Mutating a nanobody against a 2Fe-2S protein

The target is a 2Fe-2S iron-sulfur cluster-binding protein from Actinomycetes.

Target sequence: MTSGAGSPGRSPRPDGPAPHQPAGPPGSGPEVSFARSGLTVPWNDAQESLLELAEACDVPVKWSCRTGVCHTCELALMSGTVNYSPDPVEPPAEGNILICCSKPAGGIVLDL

Starting nanobody (the binder, numbered sequentially along its chain): EVQLVESGGGLVQAGGSLRLSCVASGITLENQPMAWYRQPPGNERDWVATIHGPKTLLADSVKGRFTVSRDNAKNTLYLQMNSLEPEDTATYYCWDLTRQIWGQGTLVTVSS

Predicted complex (target, then binder):
Amino acid sequence: MTSGAGSPGRSPRPDGPAPHQPAGPPGSGPEVSFARSGLTVPWNDAQESLLELAEACDVPVKWSCRTGVCHTCELALMSGTVNYSPDPVEPPAEGNILICCSKPAGGIVLDL
Amino acid sequence: EVQLVESGGGLVQAGGSLRLSCVASGITLENQPMAWYRQPPGNERDWVATIHGPKTLLADSVKGRFTVSRDNAKNTLYLQMNSLEPEDTATYYCWDLTRQIWGQGTLVTVSS
């Protein structure tokens, strides 16, 4: 049923709005880079999580997960580190993070 | 002033190889997330690869055929393209994710 998840051939969400800087003043936090979207934004502490930042930028999120429990928001962290609030009940796979419950600890690059 | 200059494009037969270069000036590439995009004729730009530090990501359509690398001494980003196919025909661009700048592009044409 899930065969072909991450299927090749298409850019993320070509029928949605293009990724962009979030509305409002830029944040003063560490830089968050989206590797596939080609966008880098300063973290803004007003965001509750990396998922909210990605949504504010119209960066396609793979599973649209709103919680950290189901691991639907799990994706690869290309570089950098994150802090969790709360810590996940089950850790993500090595090299991955849960964006719905994490914030950057320093500059990061996400597989988005 | 920051500039990115791509080169190495040309006409190649299917199954062939090319190496593209992106020479940067006004910035040091070593700690910058950098990417390759391509724009097939009449289509939008598609992500090809991203590199940051020792880590690389490749689009599924080019995995196993393309490699991205960086030579810090020459301040140059490379894209090694092997087993080229006609669908790889495009203008290739390097992209600085932090500064949000493109190079001018280099055309790759793959003939059957």
């Amino acid at each position: 049923m899930t065969s072909g998840a991450g299927s090749p051939g298409r850019s993320p969400r070509p029928d949605g709005p293009a990724p962009h800087q979030p509305a409002g003043p830029p944040g003063s936090g560490p830089e968050v880079s989206f590797a596939r979207s080609g966008l880098t934004v300063p973290w803004n502490d007003a965001q509750e999580s990396l998922l909210e930042l990605a949504e504010a930028c119209d960066v396609p999120v793979k599973w649209s997960c709103r919680t950290g429990v189901c691991h639907t928001c799990e994706l690869a962290l290309m570089s950098g580190t994150v802090n969790y609030s709360p810590d996940p009940v089950e850790p993500p796979a090595e090299g991955n993070i849960l964006i719905c419950c994490s914030k950057p600890a320093g500059g990061i690059v996400l597989d988005l | 002033e920051v500039q990115l200059v791509e080169s190495g494009g040309g006409l190649v037969q299917a199954g062939g190889s090319l190496r593209l270069s992106c020479v940067a000036s006004g910035i040091t590439l070593e700690n910058q997330p950098m990417a390759w995009y391509r724009q097939p004729p009449g289509n939008e730009r598609d992500w090809v690869a991203t590199i940051h530090g020792p880590k690389t990501l490749l689009a599924d359509s080019v995995k196993g055929r393309f490699t991205v690398s960086r030579d810090n001494a020459k301040n140059t980003l490379y894209l090694q393209m092997n087993s080229l196919e006609p669908e790889d025909t495009a203008t290739y661009y390097c992209w600085d994710l932090t500064r949000q700048i493109w190079g001018q592009g280099t055309l790759v044409t793959v003939s059957s």

All structures here are computed, and each binding outcome is a prediction drawn from a modelled interface rather than a measurement.

1. Binder M34, in CDR1, makes no steady contact with the target. What does M34I do? Prediction: binding is essentially unchanged, and the starting design remains the running best. I34 makes no steady contact either. Elsewhere, binder E44 gains a salt bridge to target R10 and binder L97 reaches target A35, while binder Q100 stops packing against target L39.

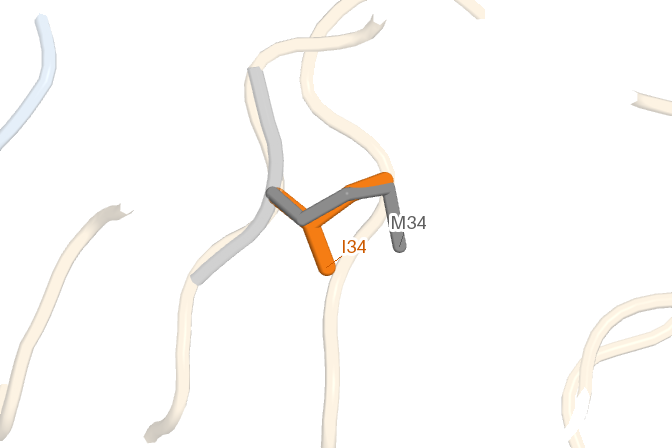
M34I, with the old side chain gray and the new one orange; target residues, blue in the close-ups, are too distant to appear here. These views use one predicted model apiece and draw its polar contacts as dashes; only those that persist from model to model count as bonds in the text.

2. Binder H52 (CDR2) hydrogen-bonds to target S79 and rests against V109, while binder T98 (CDR3) only grazes target E31 and T40. How do H52Y and T98F fare together? Prediction: the modelled interface deteriorates sharply, and the pair is dropped. No reliable pose emerges, so contacts cannot explain the result or single out either mutation.

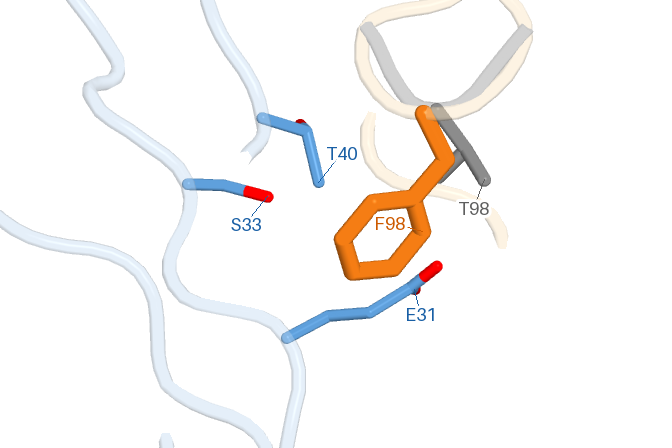
T98F beside target E31, S33 and T40.

3. Binder P33 (CDR1) brushes target S33 and V109. Binder L97 (CDR3) lies against target G38 and hydrogen-bonds through its backbone to T40. What follows from P33L with L97I? Prediction: binding is much stronger, and this becomes the running best. L33 packs against target V109, and I97 adds target A35 and L39 to the old contacts. The pose shifts, costing binder Y37, W47 and T50 some contacts. Fuller hydrophobic packing on the target's strands probably outweighs those losses, though the credit cannot be divided between the mutations.

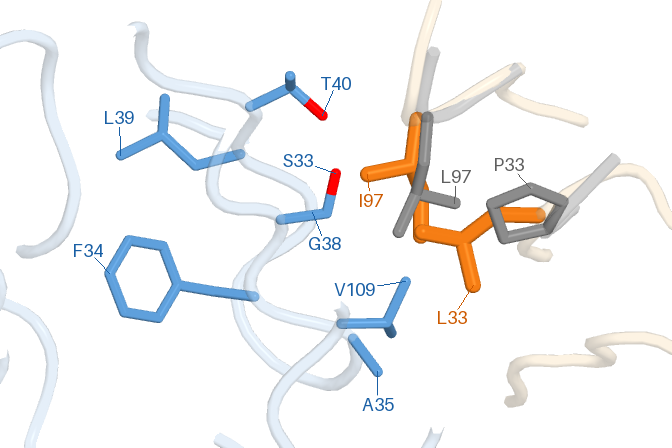
L97I and P33L with target S33, A35, G38, L39, T40 and V109.

4. Binder L33 now sits against target V109. What happens with L33F? Prediction: the variant is expected to be a far weaker binder, so leucine stays. The model finds no convincing pose. Phenylalanine is also hydrophobic, but its rigid ring may be too bulky for this space.

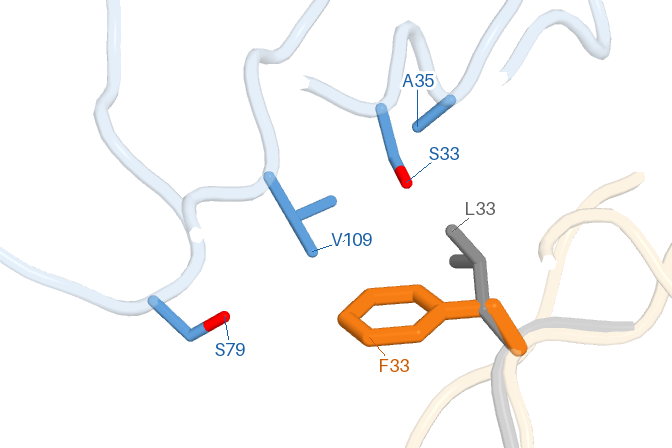
L33F near target S33, A35, S79 and V109.

5. Binder L57, in CDR2, packs against target R36, M78 and D111. Does L57I change anything? Prediction: binding is about the same, and the running best stands. I57 touches target A35 and R36 instead. Binder E44 and D46 gain contacts with target R10, while binder Y37 loses a hydrogen bond to target G38. A branched hydrophobic side chain of equal size seems an adequate substitute.

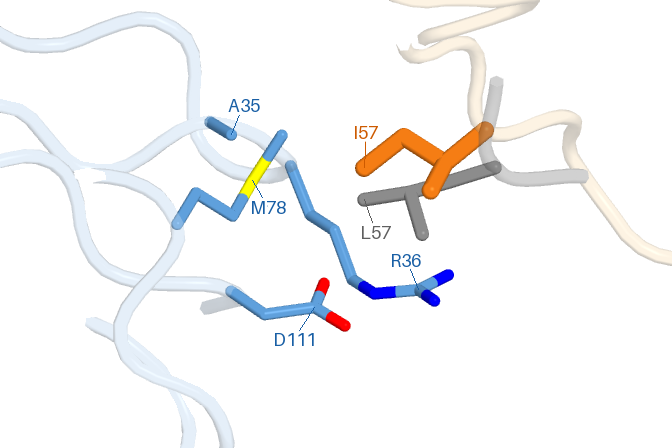
L57I among target A35, R36, M78 and D111.

6. Binder H52 contacts target S79 and V109, and binder K55 (CDR2) packs against target M78 and hydrogen-bonds to its backbone. Binder I97 contacts target A35, G38, L39 and T40. What is the effect of H52R, K55R and I97R? Prediction: binding is greatly reduced, and none is kept. No dependable pose is found. Long, charged arginines may suit these largely uncharged surfaces poorly, but their separate effects are unknown.

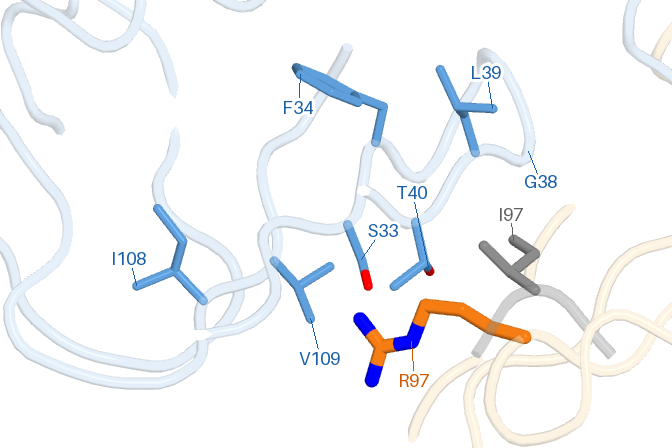
I97R near target S33, F34, G38, L39, T40 and V109.

7. Binder L57 rests on target R36, M78 and D111. In CDR3, binder T98 skims target E31 and T40, and binder I101 skims target G4 and A5. What do L57P, T98G and I101N do? Prediction: the modelled interface deteriorates badly, with no trustworthy pose, and the set is discarded. Lost hydrophobic surface could be responsible, as could the way proline and glycine alter backbone flexibility.

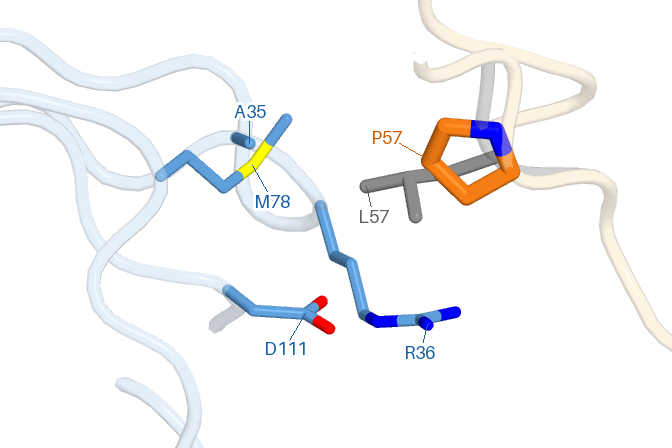
L57P beside target A35, R36, M78 and D111.

8. With binder L57 still against target R36, M78 and D111, what does L57G do alone? Prediction: binding is much weaker, and leucine is retained. The model cannot place the binder with confidence. Since isoleucine is tolerated and glycine has no side chain, this position probably needs some hydrophobic bulk.

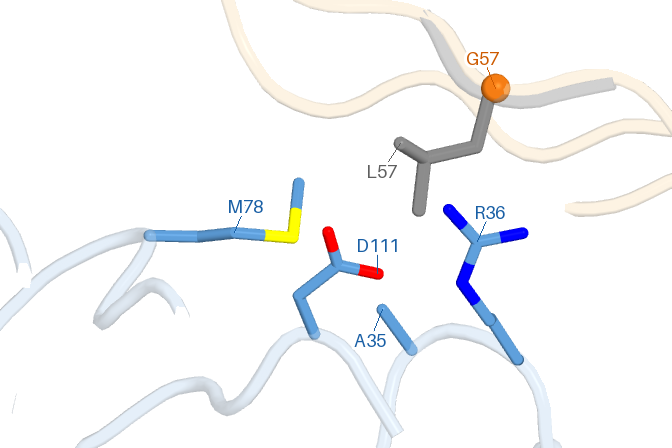
L57G with target A35, R36, M78 and D111.

9. Binder W95, in CDR3, lies against target G38 and hydrogen-bonds to its backbone. How does W95S fare? Prediction: the variant is expected to be a much weaker binder and is set aside. S95 makes no steady contact, and the pose moves. Binder T50 loses its hold on target A35, and binder Y37 trades a bond to the backbone of target S37 for one to A35. Serine is probably too short to replace tryptophan's broad ring and hydrogen-bond donor.

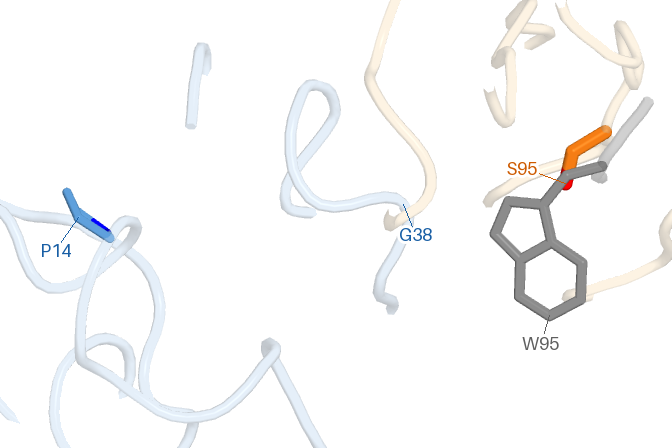
W95S near target P14 and G38.

10. Binder K55 packs against target M78 and hydrogen-bonds to its backbone. What comes of K55M? Prediction: binding is roughly unchanged, so the running best keeps lysine. M55 preserves the packing without the hydrogen bond. Binder E44 and D46 pick up target R10, and binder W95 reaches target G6. The positive charge appears dispensable when a long side chain still meets target M78.

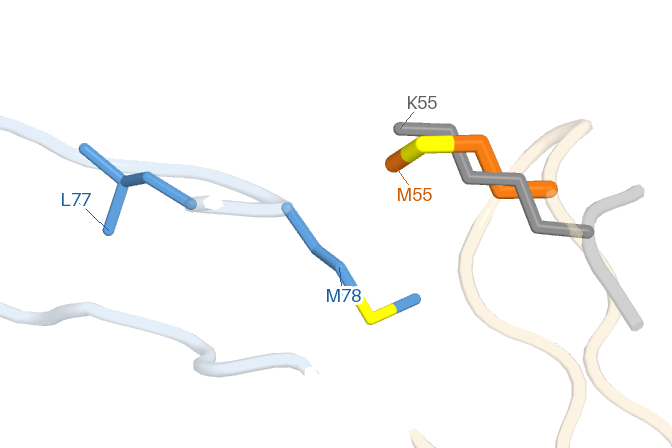
K55M beside target L77 and M78.

11. Binder Q100, in CDR3, hydrogen-bonds to the backbone of target G38. What is the result of Q100N? Prediction: binding is sharply reduced, and glutamine stays. No credible pose is obtained. Asparagine carries the same amide on a chain one carbon shorter, which suggests that reach matters here.

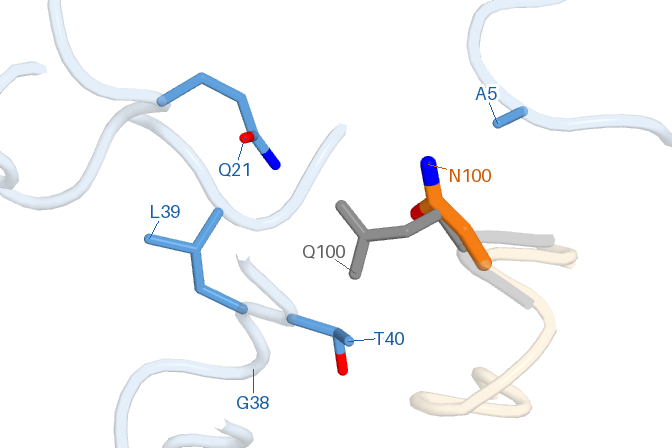
Q100N with target A5, Q21, G38, L39 and T40.

12. Binder L33 packs against target V109. How does L33Y compare? Prediction: the modelled interface deteriorates severely, with no settled pose, and the mutation is dropped. Tyrosine behaves like phenylalanine, supporting the inference that an aromatic ring fits poorly here.

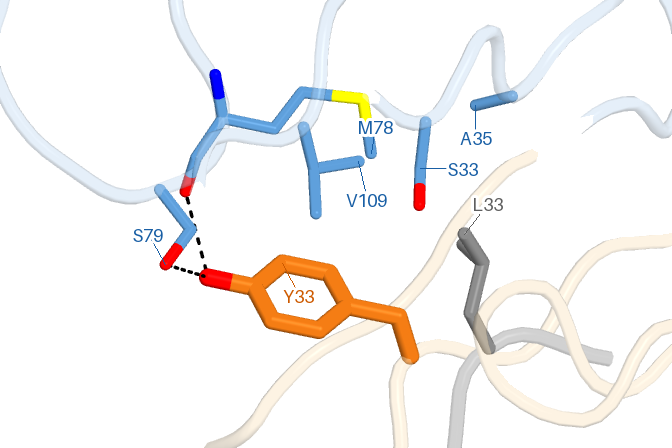
L33Y near target S33, A35, M78, S79 and V109.

13. Binder H52 hydrogen-bonds to target S79 and touches V109. What does H52Y do on its own? Prediction: binding is stronger, giving a new running best. Y52 keeps both contacts and adds packing against target M78 and S79, although the pose shifts and binder Y37 loses its bond to target G38. The larger ring probably covers this patch better while still offering a polar group. Its different showing in trial 2 may reflect the accompanying T98F or the earlier residues at binder positions 33 and 97.

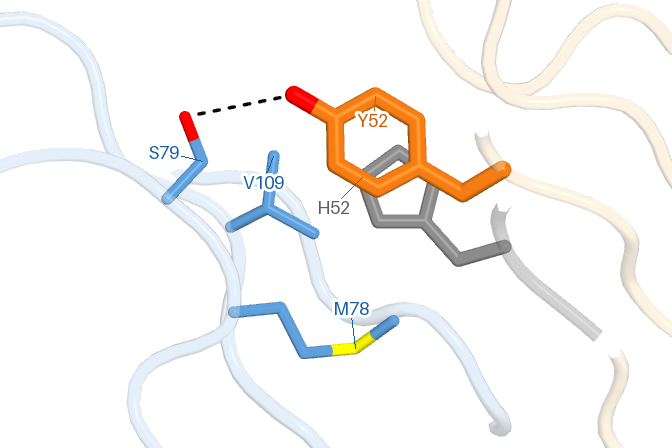
H52Y against target M78, S79 and V109.

14. Binder Q100 now hydrogen-bonds to target Q21 and the G38 backbone, and packs against L39. What happens with Q100T? Prediction: binding is far weaker, and the mutation is not kept. T100 has no steady contact. In the shifted pose, binder Y37 gains bonds to the target backbone, but binder W47 loses target P12 and binder Y52 loses its M78 packing and S79 bond. Like asparagine, threonine seems too short.

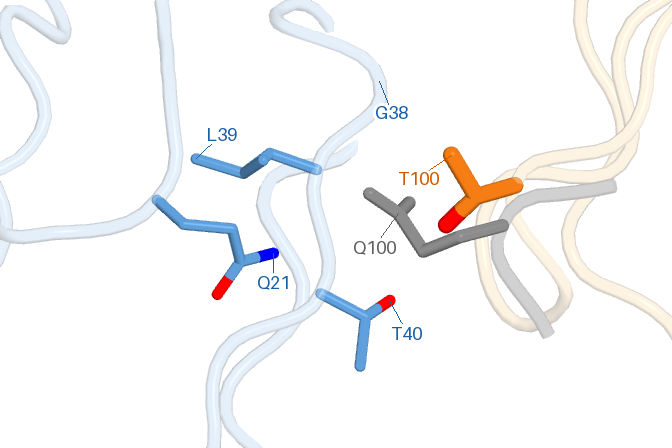
Q100T near target Q21, G38, L39 and T40.

15. Binder Q32 (CDR1) and G53 (CDR2) make no steady target contact, and binder T98 only brushes target E31 and T40. What do Q32N, G53K and T98F do together? Prediction: the modelled interface improves, and all three enter the running best. N32 and K53 still lack steady contacts, while F98 packs against target S33 and V109. That packing is a plausible cause, but T98F is not tested alone, and trial 2 suggests that its value depends on the surrounding residues.

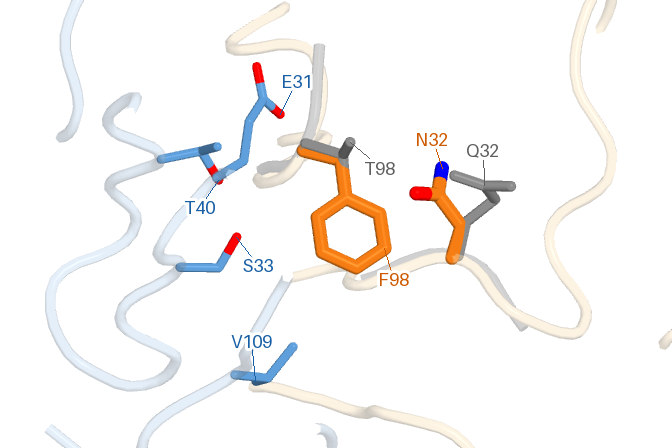
T98F and Q32N with target E31, S33, T40 and V109.

16. In CDR2, binder T50 touches target A35 and hydrogen-bonds to its backbone, while binder L58 grazes target R36. Binder Q100 bonds to the backbones of target G6 and G38 and packs against L39. How do T50I, L58S and Q100P fare? Prediction: binding is greatly reduced, with no reliable pose, and all are discarded. Isoleucine lacks threonine's hydroxyl, and proline has neither a side-chain amide nor a backbone NH, so lost hydrogen bonds are a likely cause.

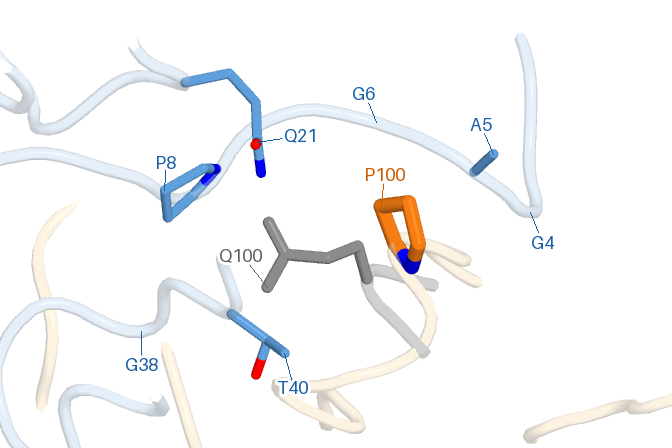
Q100P near target G4, A5, G6, P8, Q21, G38 and T40.

17. Binder W95 now lies against target G6, S7 and P8 and bonds to the G38 backbone. Binder I97 contacts target A35, G38, L39 and T40. What follows from W95H with I97Y? Prediction: the variant is expected to be a far weaker binder and is dropped. Its pose is uncertain. Histidine may cover too little surface, tyrosine may crowd the target strand, or both.

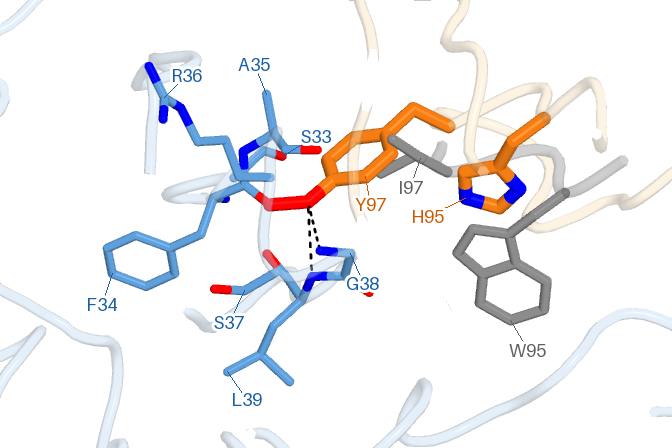
I97Y and W95H along target residues S33 to L39.

18. Binder L33 touches target V109, and binder L57 now touches target A35, R36, M78 and D111. What is the effect of L33Y with L57F? Prediction: the modelled interface deteriorates steeply, without a convincing pose, and both leucines stay. L33Y alone is damaging in trial 12, so this says little about L57F.

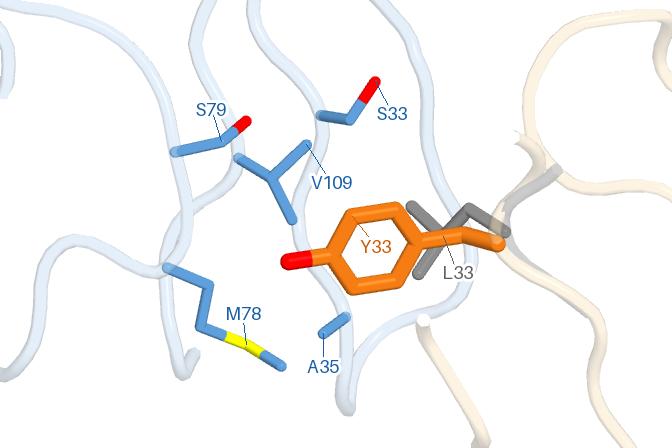
L33Y beside target S33, A35, M78, S79 and V109.

19. Binder L33 and L57 have those same contacts, and binder F98 packs against target S33 and V109. What do L33I, L57F and F98T do? Prediction: binding is much weaker, and the running best is unchanged. No dependable pose emerges. Altering two side chains that meet target V109 may undo that packing, though L57F could also contribute.

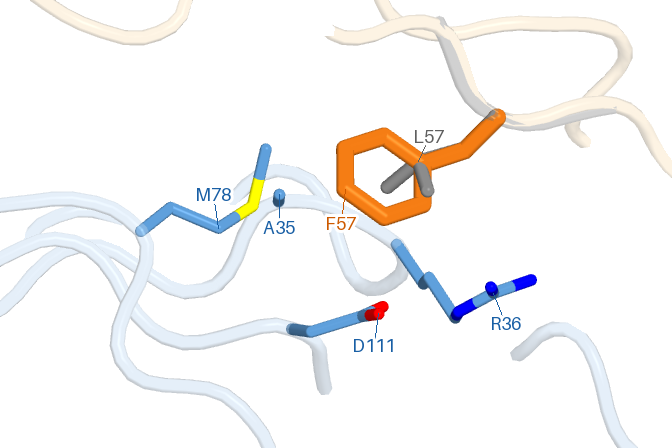
L57F near target A35, R36, M78 and D111.

The best design overall comes from trial 15 and carries Q32N, P33L, H52Y, G53K, L97I and T98F. Its interface is modelled with confidence, and its predicted binding is much stronger than that of the starting nanobody.

Final sequence: EVQLVESGGGLVQAGGSLRLSCVASGITLENNLMAWYRQPPGNERDWVATIYKPKTLLADSVKGRFTVSRDNAKNTLYLQMNSLEPEDTATYYCWDIFRQIWGQGTLVTVSS

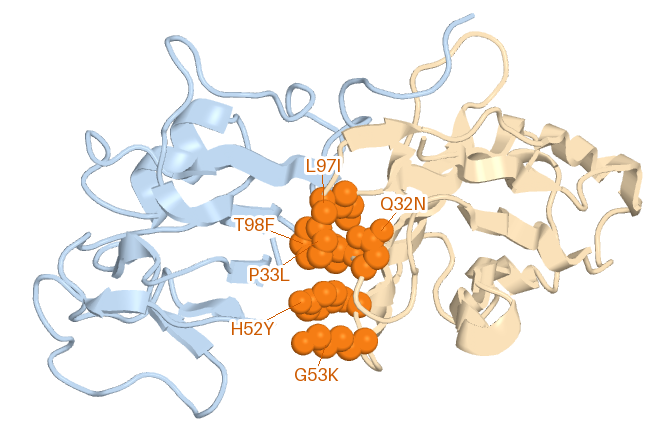
The final complex, with the target pale blue, the binder pale orange and the side chains that differ from the start as orange spheres.

What does this target want from a binder? The predictions favor hydrophobic cover around target V109, supplied by leucine at binder position 33, tyrosine at 52 and, less certainly, phenylalanine at 98. The tyrosine also reaches target M78 and hydrogen-bonds to S79. Nearby, binder position 57 suits leucine or isoleucine, and 55 accepts lysine or methionine against target M78.

Along target A35 to T40, the predictions favor isoleucine at binder position 97 and side chains that can reach the exposed backbone, above all binder W95 and Q100, which both bond to target G38. Binder Y37 and T50 add backbone hydrogen bonds. The target's N-terminal stretch is also engaged, including through salt bridges from binder framework residues E44 and D46 to target R10, though these two are never mutated.

The predictions argue against aromatic rings at binder position 33, glycine at 57, and shorter side chains at 95 or 100. Arginines at 52, 55 and 97, tyrosine at 97, and proline or phenylalanine at 57 fare poorly in combinations and remain untested alone.